Engineer: What surface of the bacterial chemotaxis protein CheX does this minibinder cover? Here are the two chains.

Target: MNQELVIDKTIVSEFINAVKKVLNITAGEDVKDQVSYLEKSAEIPGEISATIDIEGDLRGKVAVSFARDYARTITSKIIGCDESELSEEDVEEGMGEIVNQVTGKVRTDLWNYGYRFNISIPEIINAPISQIQTYEIIPVHIIVFKANKSMFAVQINVQEKNIL

Starting binder: MTQRELYKVILKKLLASRKLNPAEAKEKLVKYLGQVEVESEDIKGAIKKLNKAEKPEDIRTTINYLIMAVHVELA

Modelled complex:
């Protein structure tokens, strides 16, 4: 675990699995992971993001970032209404639900690997250029997904606590 | 130059552009990208969006999207 504060591949894999499962179950959306890479910048690669803090055996911040039109599309599928009926608040709630369910599933699945941590209430960043910061200087894991012709990203900026 | 080699160069330029203000970054990137032939449709589309982006936030968002798209092509 002590490779320059890089998190275990198992954790990244569980995030990939959680994103695919949550979007399929809540919205009927099939997404494919495209690439995972490390990034020095905490700039969010999207127009709207939902972030959540985690604390415990894992500590830091996770974000799901979408283009605005995809955020509306996916929210409409979660709610089961036409996109024209959505308010901005509806979209923000949909984003929050996604990040909450993704991290919740990861928490459940990592229980089997001995990880114990809590997750916060989601926060929405409705601004295109934002930085995700944790309490530590660590690499940002970016996971890029594709759904039809839309790309979106999940940022994992966490550290395994008591790494040593 | 192969497409893969071109994408590596584009990625370096995109990352370096983060040190510039958005308008300056757009100007330099559009100049270079107008001189090369990109075969990826996703990257072509993102280049067109960059050409149209005028607000600083739209420029930076499109640059970040290009970074993602180039990483996908290099994967």

Analyst: It covers a stretch of strands and neighbouring loops, mainly with its fourth helix. The binder's Tyr65, Met68, His71 and Val72 lie against a largely nonpolar patch that includes the target's Tyr37, Pro45, Val144 and Met151. Around that patch, the binder's Arg18, Asp42 and Arg60 form salt bridges with the target's Glu39, Lys146 and Glu43, respectively. All the structures and binding outcomes here come from computation rather than measurement.

Engineer: Each design mutates the best one so far, the template. What does R60K+Y65F do to the starting binder?

Analyst: It is predicted to be neutral, so the template stays. Both mutations are in helix 4. Lys60 keeps the salt bridge to the target's Glu43 while its packing shifts from Ile129 to Ser130, and Phe65 rests on the target's Met151 as tyrosine does. Similar contacts fit a similar outcome, though opposing effects could also cancel.

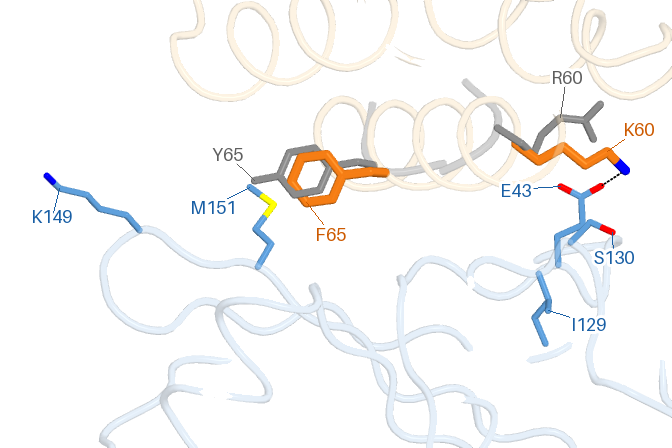
R60K+Y65F near the target's Glu43, Ile129, Ser130 and Met151, with old side chains in gray, new ones in orange and target residues in blue. These views use one predicted model apiece and draw its polar contacts as dashes; the text counts only contacts that most of the models share.

Engineer: And A46F+Y65F?

Analyst: This pair is predicted to boost binding and becomes the template. Phe65 now sits against the target's Gly46 and Ala67 instead of Met151, which the binder's Ala69 picks up. Position 46, in helix 3, has no steady target contact before or after. Its new ring might influence how helix 4 sits, but neither mutation can take the credit alone.

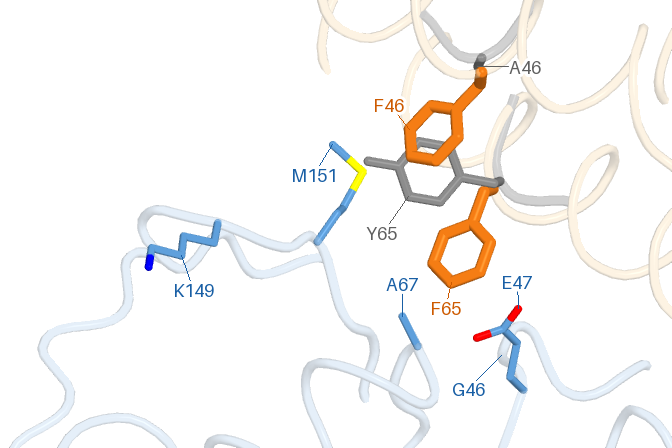
Y65F+A46F with the target's Gly46, Glu47, Ala67 and Met151.

Engineer: What about E57L+T61S, in helix 4?

Analyst: The pair is predicted to be beneficial, and both mutations carry forward. Position 57 moves from the target's Pro128 to Ala127, while the smaller Ser61 leaves Gly46 and Glu47 for Pro128. The binder's Met68 also trades the target's Pro45 for Ala153. Leucine plausibly suits this nonpolar loop better than glutamate, and it removes a negative charge from the vicinity of an acidic surface.

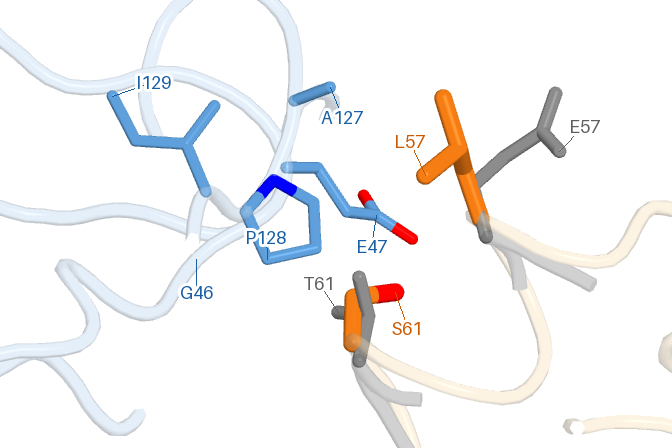
T61S+E57L with the target's Gly46, Glu47, Ala127 and Pro128.

Engineer: How does S17T+L29I compare with that template?

Analyst: It is predicted to diminish binding. These positions, in helices 1 and 2, make no steady target contact in either form, yet the binder's Leu57 and Ser61 lose the target's Ala127 and Pro128. Local contacts don't explain this. Both replacements branch at the beta carbon, which helices tend to dislike, so the effect may pass through the fold.

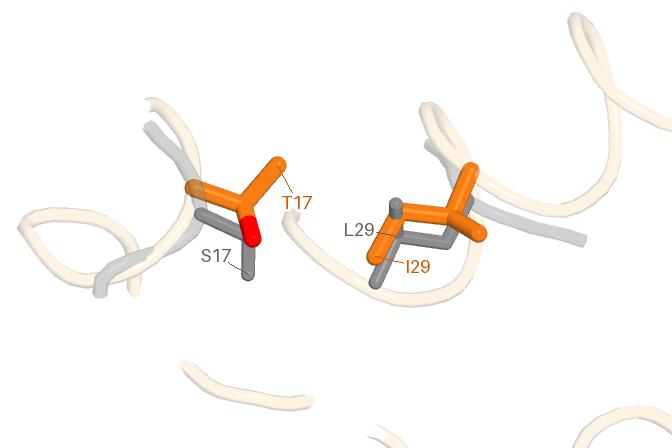
S17T+L29I, with no target residue close enough to be drawn.

Engineer: What happens with K49Y+R60K?

Analyst: Binding is predicted to diminish sharply. In the template, Lys49 of helix 3 forms a salt bridge with the target's Glu47, whereas tyrosine finds no steady partner. Lys60 keeps the bridge to the target's Glu43 but lacks arginine's packing on Pro128. Losing a charge pair is a likely cost, mixed here with looser loop packing.

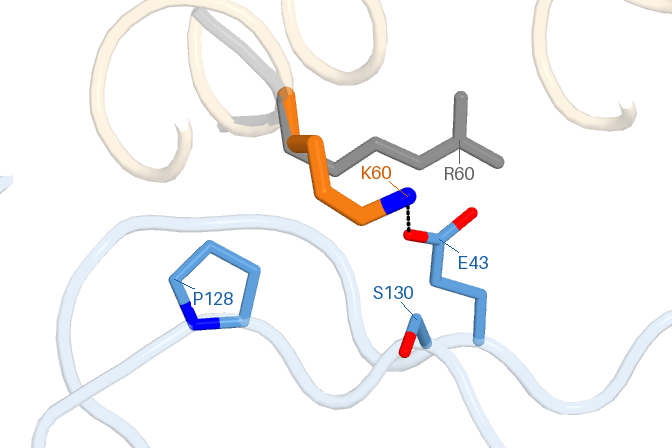
R60K with the target's Glu43, Pro128 and Ser130.

Engineer: And F46L+A75L?

Analyst: That is predicted to be strongly deleterious. The binder's terminal Ala75 nestles against the target's Val35, while leucine only grazes Gln34 and Val35. Position 46 brushes the target's Met151 as either phenylalanine or leucine. The larger terminal residue may fit poorly, or the ring at 46 may matter inside the binder.

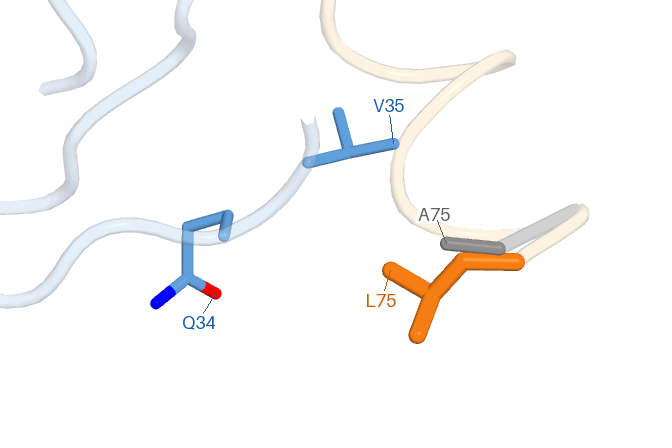
A75L with the target's Gln34 and Val35.

Engineer: What does N64H+H71R do in helix 4?

Analyst: It is predicted to diminish binding greatly. Yet His64 preserves asparagine's hydrogen bond to the target's Glu43 and its packing on Pro45, and Arg71 still lies against the target's Tyr37. The binder's Met68 does slip from the target's Ala153 to Pro45, but the contacts offer little explanation for so large a drop.

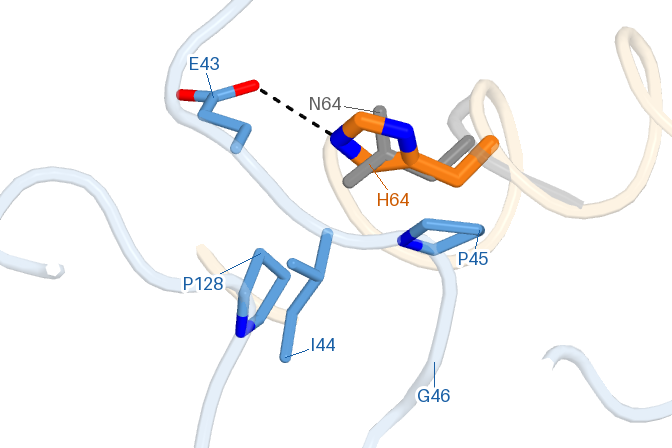
N64H with the target's Glu43, Ile44 and Pro45.

Engineer: How about L57A+A69L, on the same helix?

Analyst: The prediction is strongly deleterious. Ala57 touches the target's Pro128 instead of Ala127, and the binder's Ser61 loses Pro128. Leu69 meets the target's Met151 as alanine does, but its bulk may displace the helix. That would fit the loss of the bridge between binder Lys49 and target Glu47, though shortening residue 57 could contribute too.

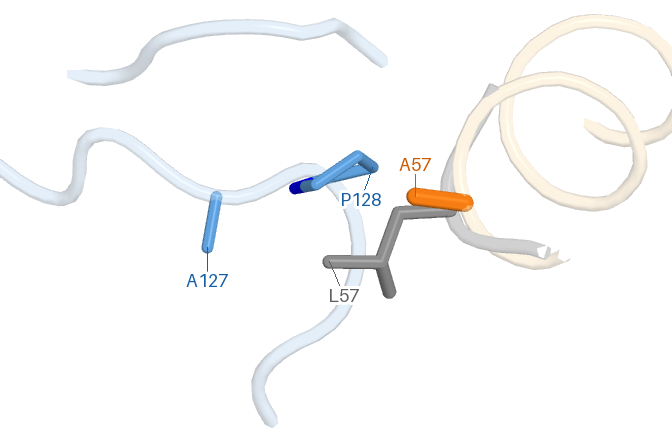
L57A with the target's Ala127 and Pro128.

Engineer: What comes of F46M+F65Y?

Analyst: This design is predicted to diminish binding. Tyr65 keeps the packing on the target's Gly46 and Ala67 and adds a hydrogen bond to the Ala67 backbone, while Met46 loses phenylalanine's faint touch on Met151. The binder's Lys49, Leu57 and Ser61 also lose their partners. An extra hydrogen bond apparently need not improve the whole interface.

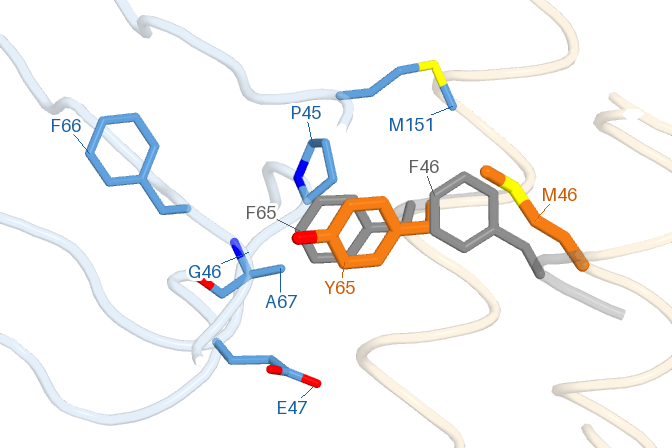
F65Y+F46M with the target's Gly46, Ala67 and Met151.

Engineer: And R18V+H71Y?

Analyst: Together they are predicted to be highly deleterious. Valine in helix 1 cannot replace arginine's salt bridge to the target's Glu39 and makes no steady contact. Tyr71 packs against the target's Tyr37 as histidine does. The missing bridge is the clearest change, but the larger ring at 71 could also cost something.

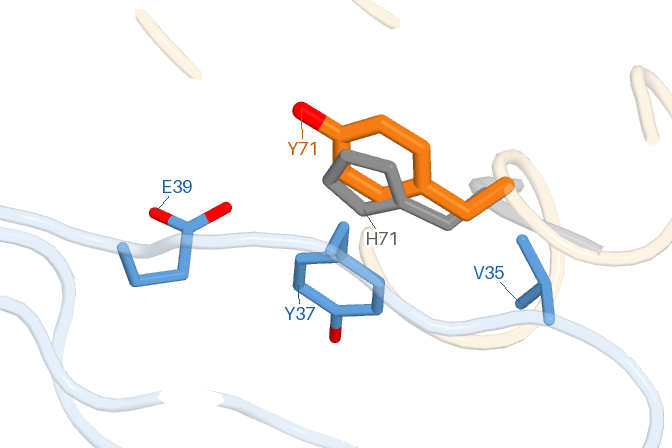
H71Y with the target's Val35, Tyr37 and Glu39.

Engineer: What is the outcome for D42Q+R60K?

Analyst: It is predicted to diminish binding severely. Neutral Gln42, in helix 3, stays against the target's Met151 but gives up aspartate's salt bridge to Lys146. Lys60 holds the target's Glu43 and moves from Pro128 to Ile129. Since R60K also appears in a neutral design, I suspect the lost charge, although that comparison uses a different template.

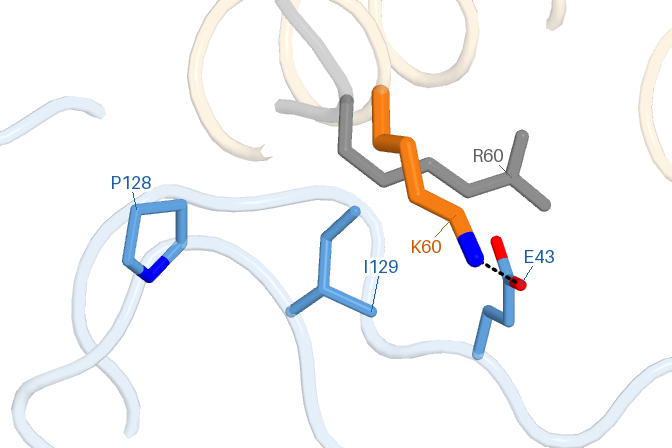
R60K with the target's Glu43, Pro128 and Ile129.

Engineer: And when R60K is paired as L57I+R60K?

Analyst: That combination is predicted to be deleterious. Ile57 shifts from the target's Ala127 to Pro128, which the binder's residues 60 and 61 both stop touching. The bridge to the target's Glu43 survives. Both swaps preserve chemical character, so side-chain shape seems to matter along this loop.

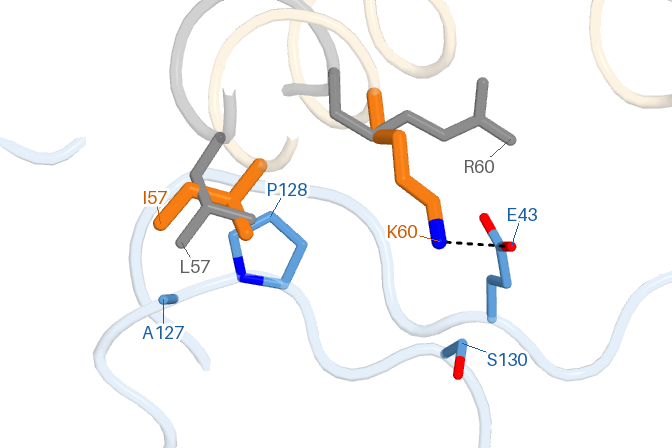
R60K+L57I with the target's Glu43, Ala127 and Pro128.

Engineer: What about A69E+V72I, toward the end of helix 4?

Analyst: Binding is predicted to diminish. Glu69 trades packing on the target's Met151 for a salt bridge to Lys146, and Ile72 adds Lys146 to valine's contacts with Gln34 and Val144. That lysine already pairs with the binder's Asp42, so another acid may add little while bringing charge beside a nonpolar patch.

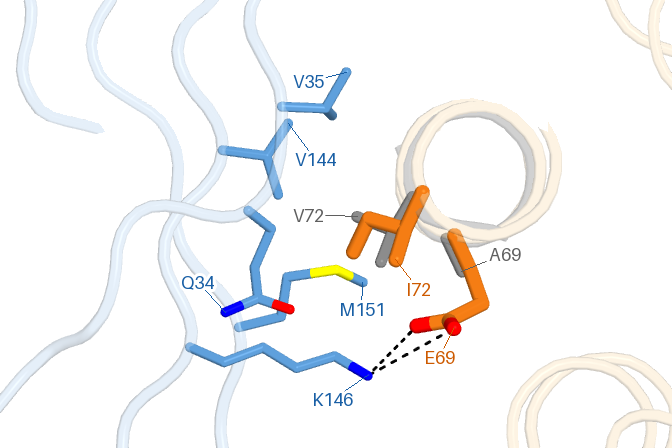
V72I+A69E with the target's Gln34, Val144, Lys146 and Met151.

Engineer: How does D42E+K49L fare in helix 3?

Analyst: It is predicted to be very deleterious. Glu42 retains both the bridge to the target's Lys146 and the packing on Met151, but Leu49 loses the bridge to Glu47. The binder's Leu57 and Ser61 also leave the target's loop. With tyrosine and leucine both accompanying large drops, position 49 probably needs its positive charge, although the longer acid at 42 may matter too.

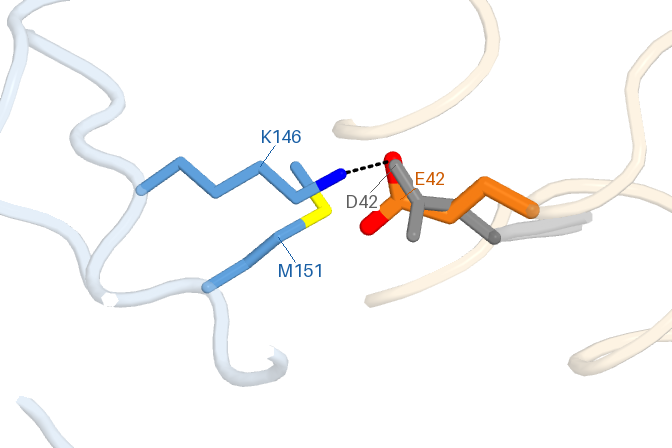
D42E with the target's Lys146 and Met151.

Engineer: And N64L+V72I?

Analyst: These mutations are predicted to diminish binding markedly. Leu64 lies against the target's Glu43, Pro45 and Ile129 but cannot supply asparagine's hydrogen bond to Glu43. Ile72 keeps the target's Gln34 and Val144 and adds Met151, while the binder's Lys49, Leu57 and Ser61 lose their partners. Covering a carboxylate with a greasy side chain is a plausible penalty.

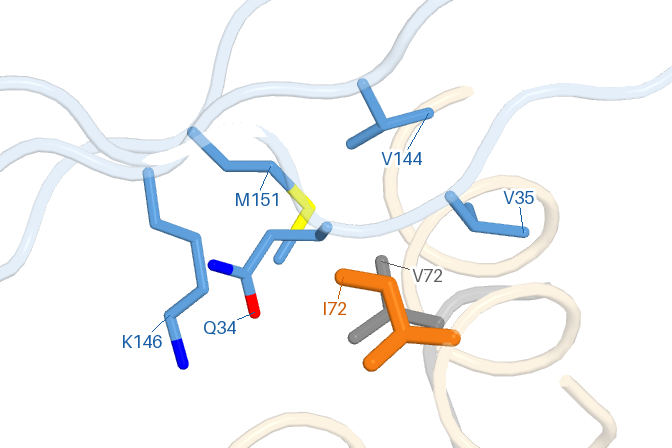
V72I with the target's Gln34, Val144 and Met151.

Engineer: What does N64A+I67Y give?

Analyst: It is predicted to be strongly deleterious. Ala64 retains the target's Pro45 but loses the hydrogen bond to Glu43. The binder's Ile67, in helix 4, only skims the target's Tyr37, whereas tyrosine packs against it and hydrogen-bonds to Glu39. Those gains apparently don't compensate. Since the histidine design keeps the Glu43 bond and also drops, asparagine's size may count as well as its polarity.

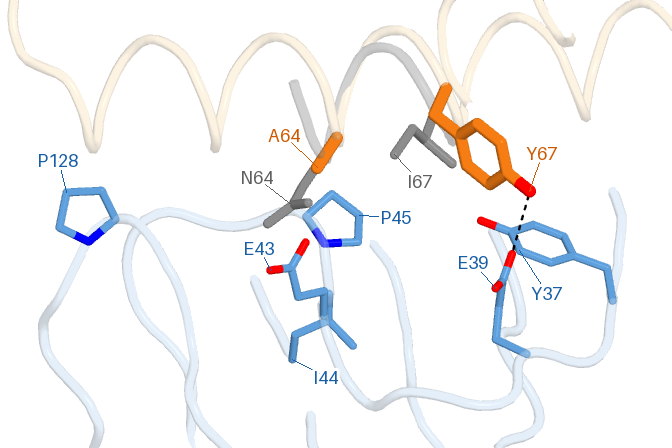
N64A+I67Y with the target's Tyr37, Glu39, Glu43 and Pro45.

Engineer: What happens with D42S+A75P?

Analyst: The pair is predicted to diminish binding steeply. Ser42 loses the bridge to the target's Lys146 and scarcely reaches Met151, while Pro75 loses alanine's contact with Val35. The binder's Leu57, Ser61 and Ala69 come away too. Both mutations remove an anchor, so either could be responsible.

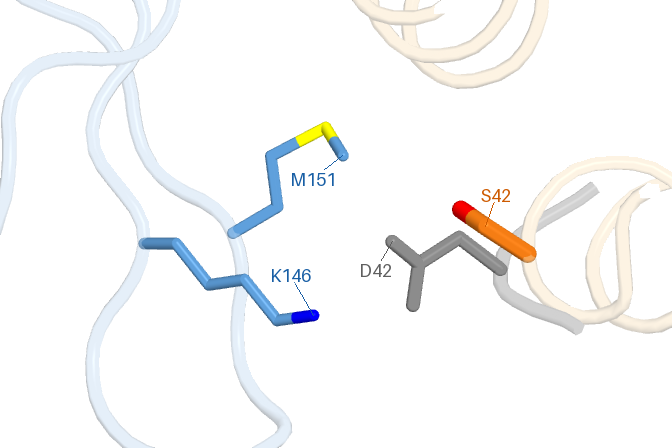
D42S with the target's Lys146 and Met151.

Engineer: Which design is best overall?

Analyst: The template carrying A46F+E57L+T61S+Y65F. It is predicted to boost binding greatly over the start, and its interface is modelled with confidence.

Final binder: MTQRELYKVILKKLLASRKLNPAEAKEKLVKYLGQVEVESEDIKGFIKKLNKAEKPLDIRSTINFLIMAVHVELA

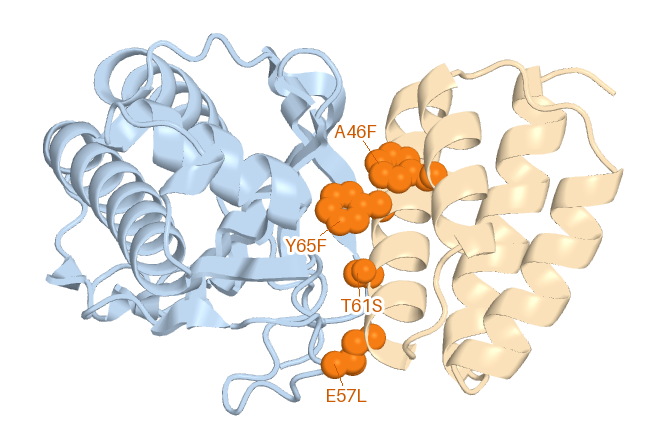
The whole final complex, with the target in pale blue, the binder in pale orange and side chains that differ from the start as orange spheres.

Engineer: So what does this target want from a binder?

Analyst: The predictions favor a closely fitting helix 4. Binder Leu57 and a small Ser61 meet the target's Ala127 and Pro128, aromatic Phe65 covers Gly46 and Ala67, and Met68, Ala69 and Val72 lie across the patch around Val144 and Met151. Compact, polar Asn64 bonds to the target's Glu43, His71 rests on Tyr37, and small Ala75 meets Val35. Binder Phe46 is worth keeping despite little direct contact.

Around that core, they favor complementary charges: binder Arg18 for target Glu39, Asp42 for Lys146, Lys49 for Glu47 and Arg60 for Glu43. They disfavor removing those charges, enlarging positions 69, 71, 72 or 75, and loosening the hold on the target's Ala127 and Pro128, even in exchange for new contacts. Because the mutations come in pairs, each single-position preference remains an inference.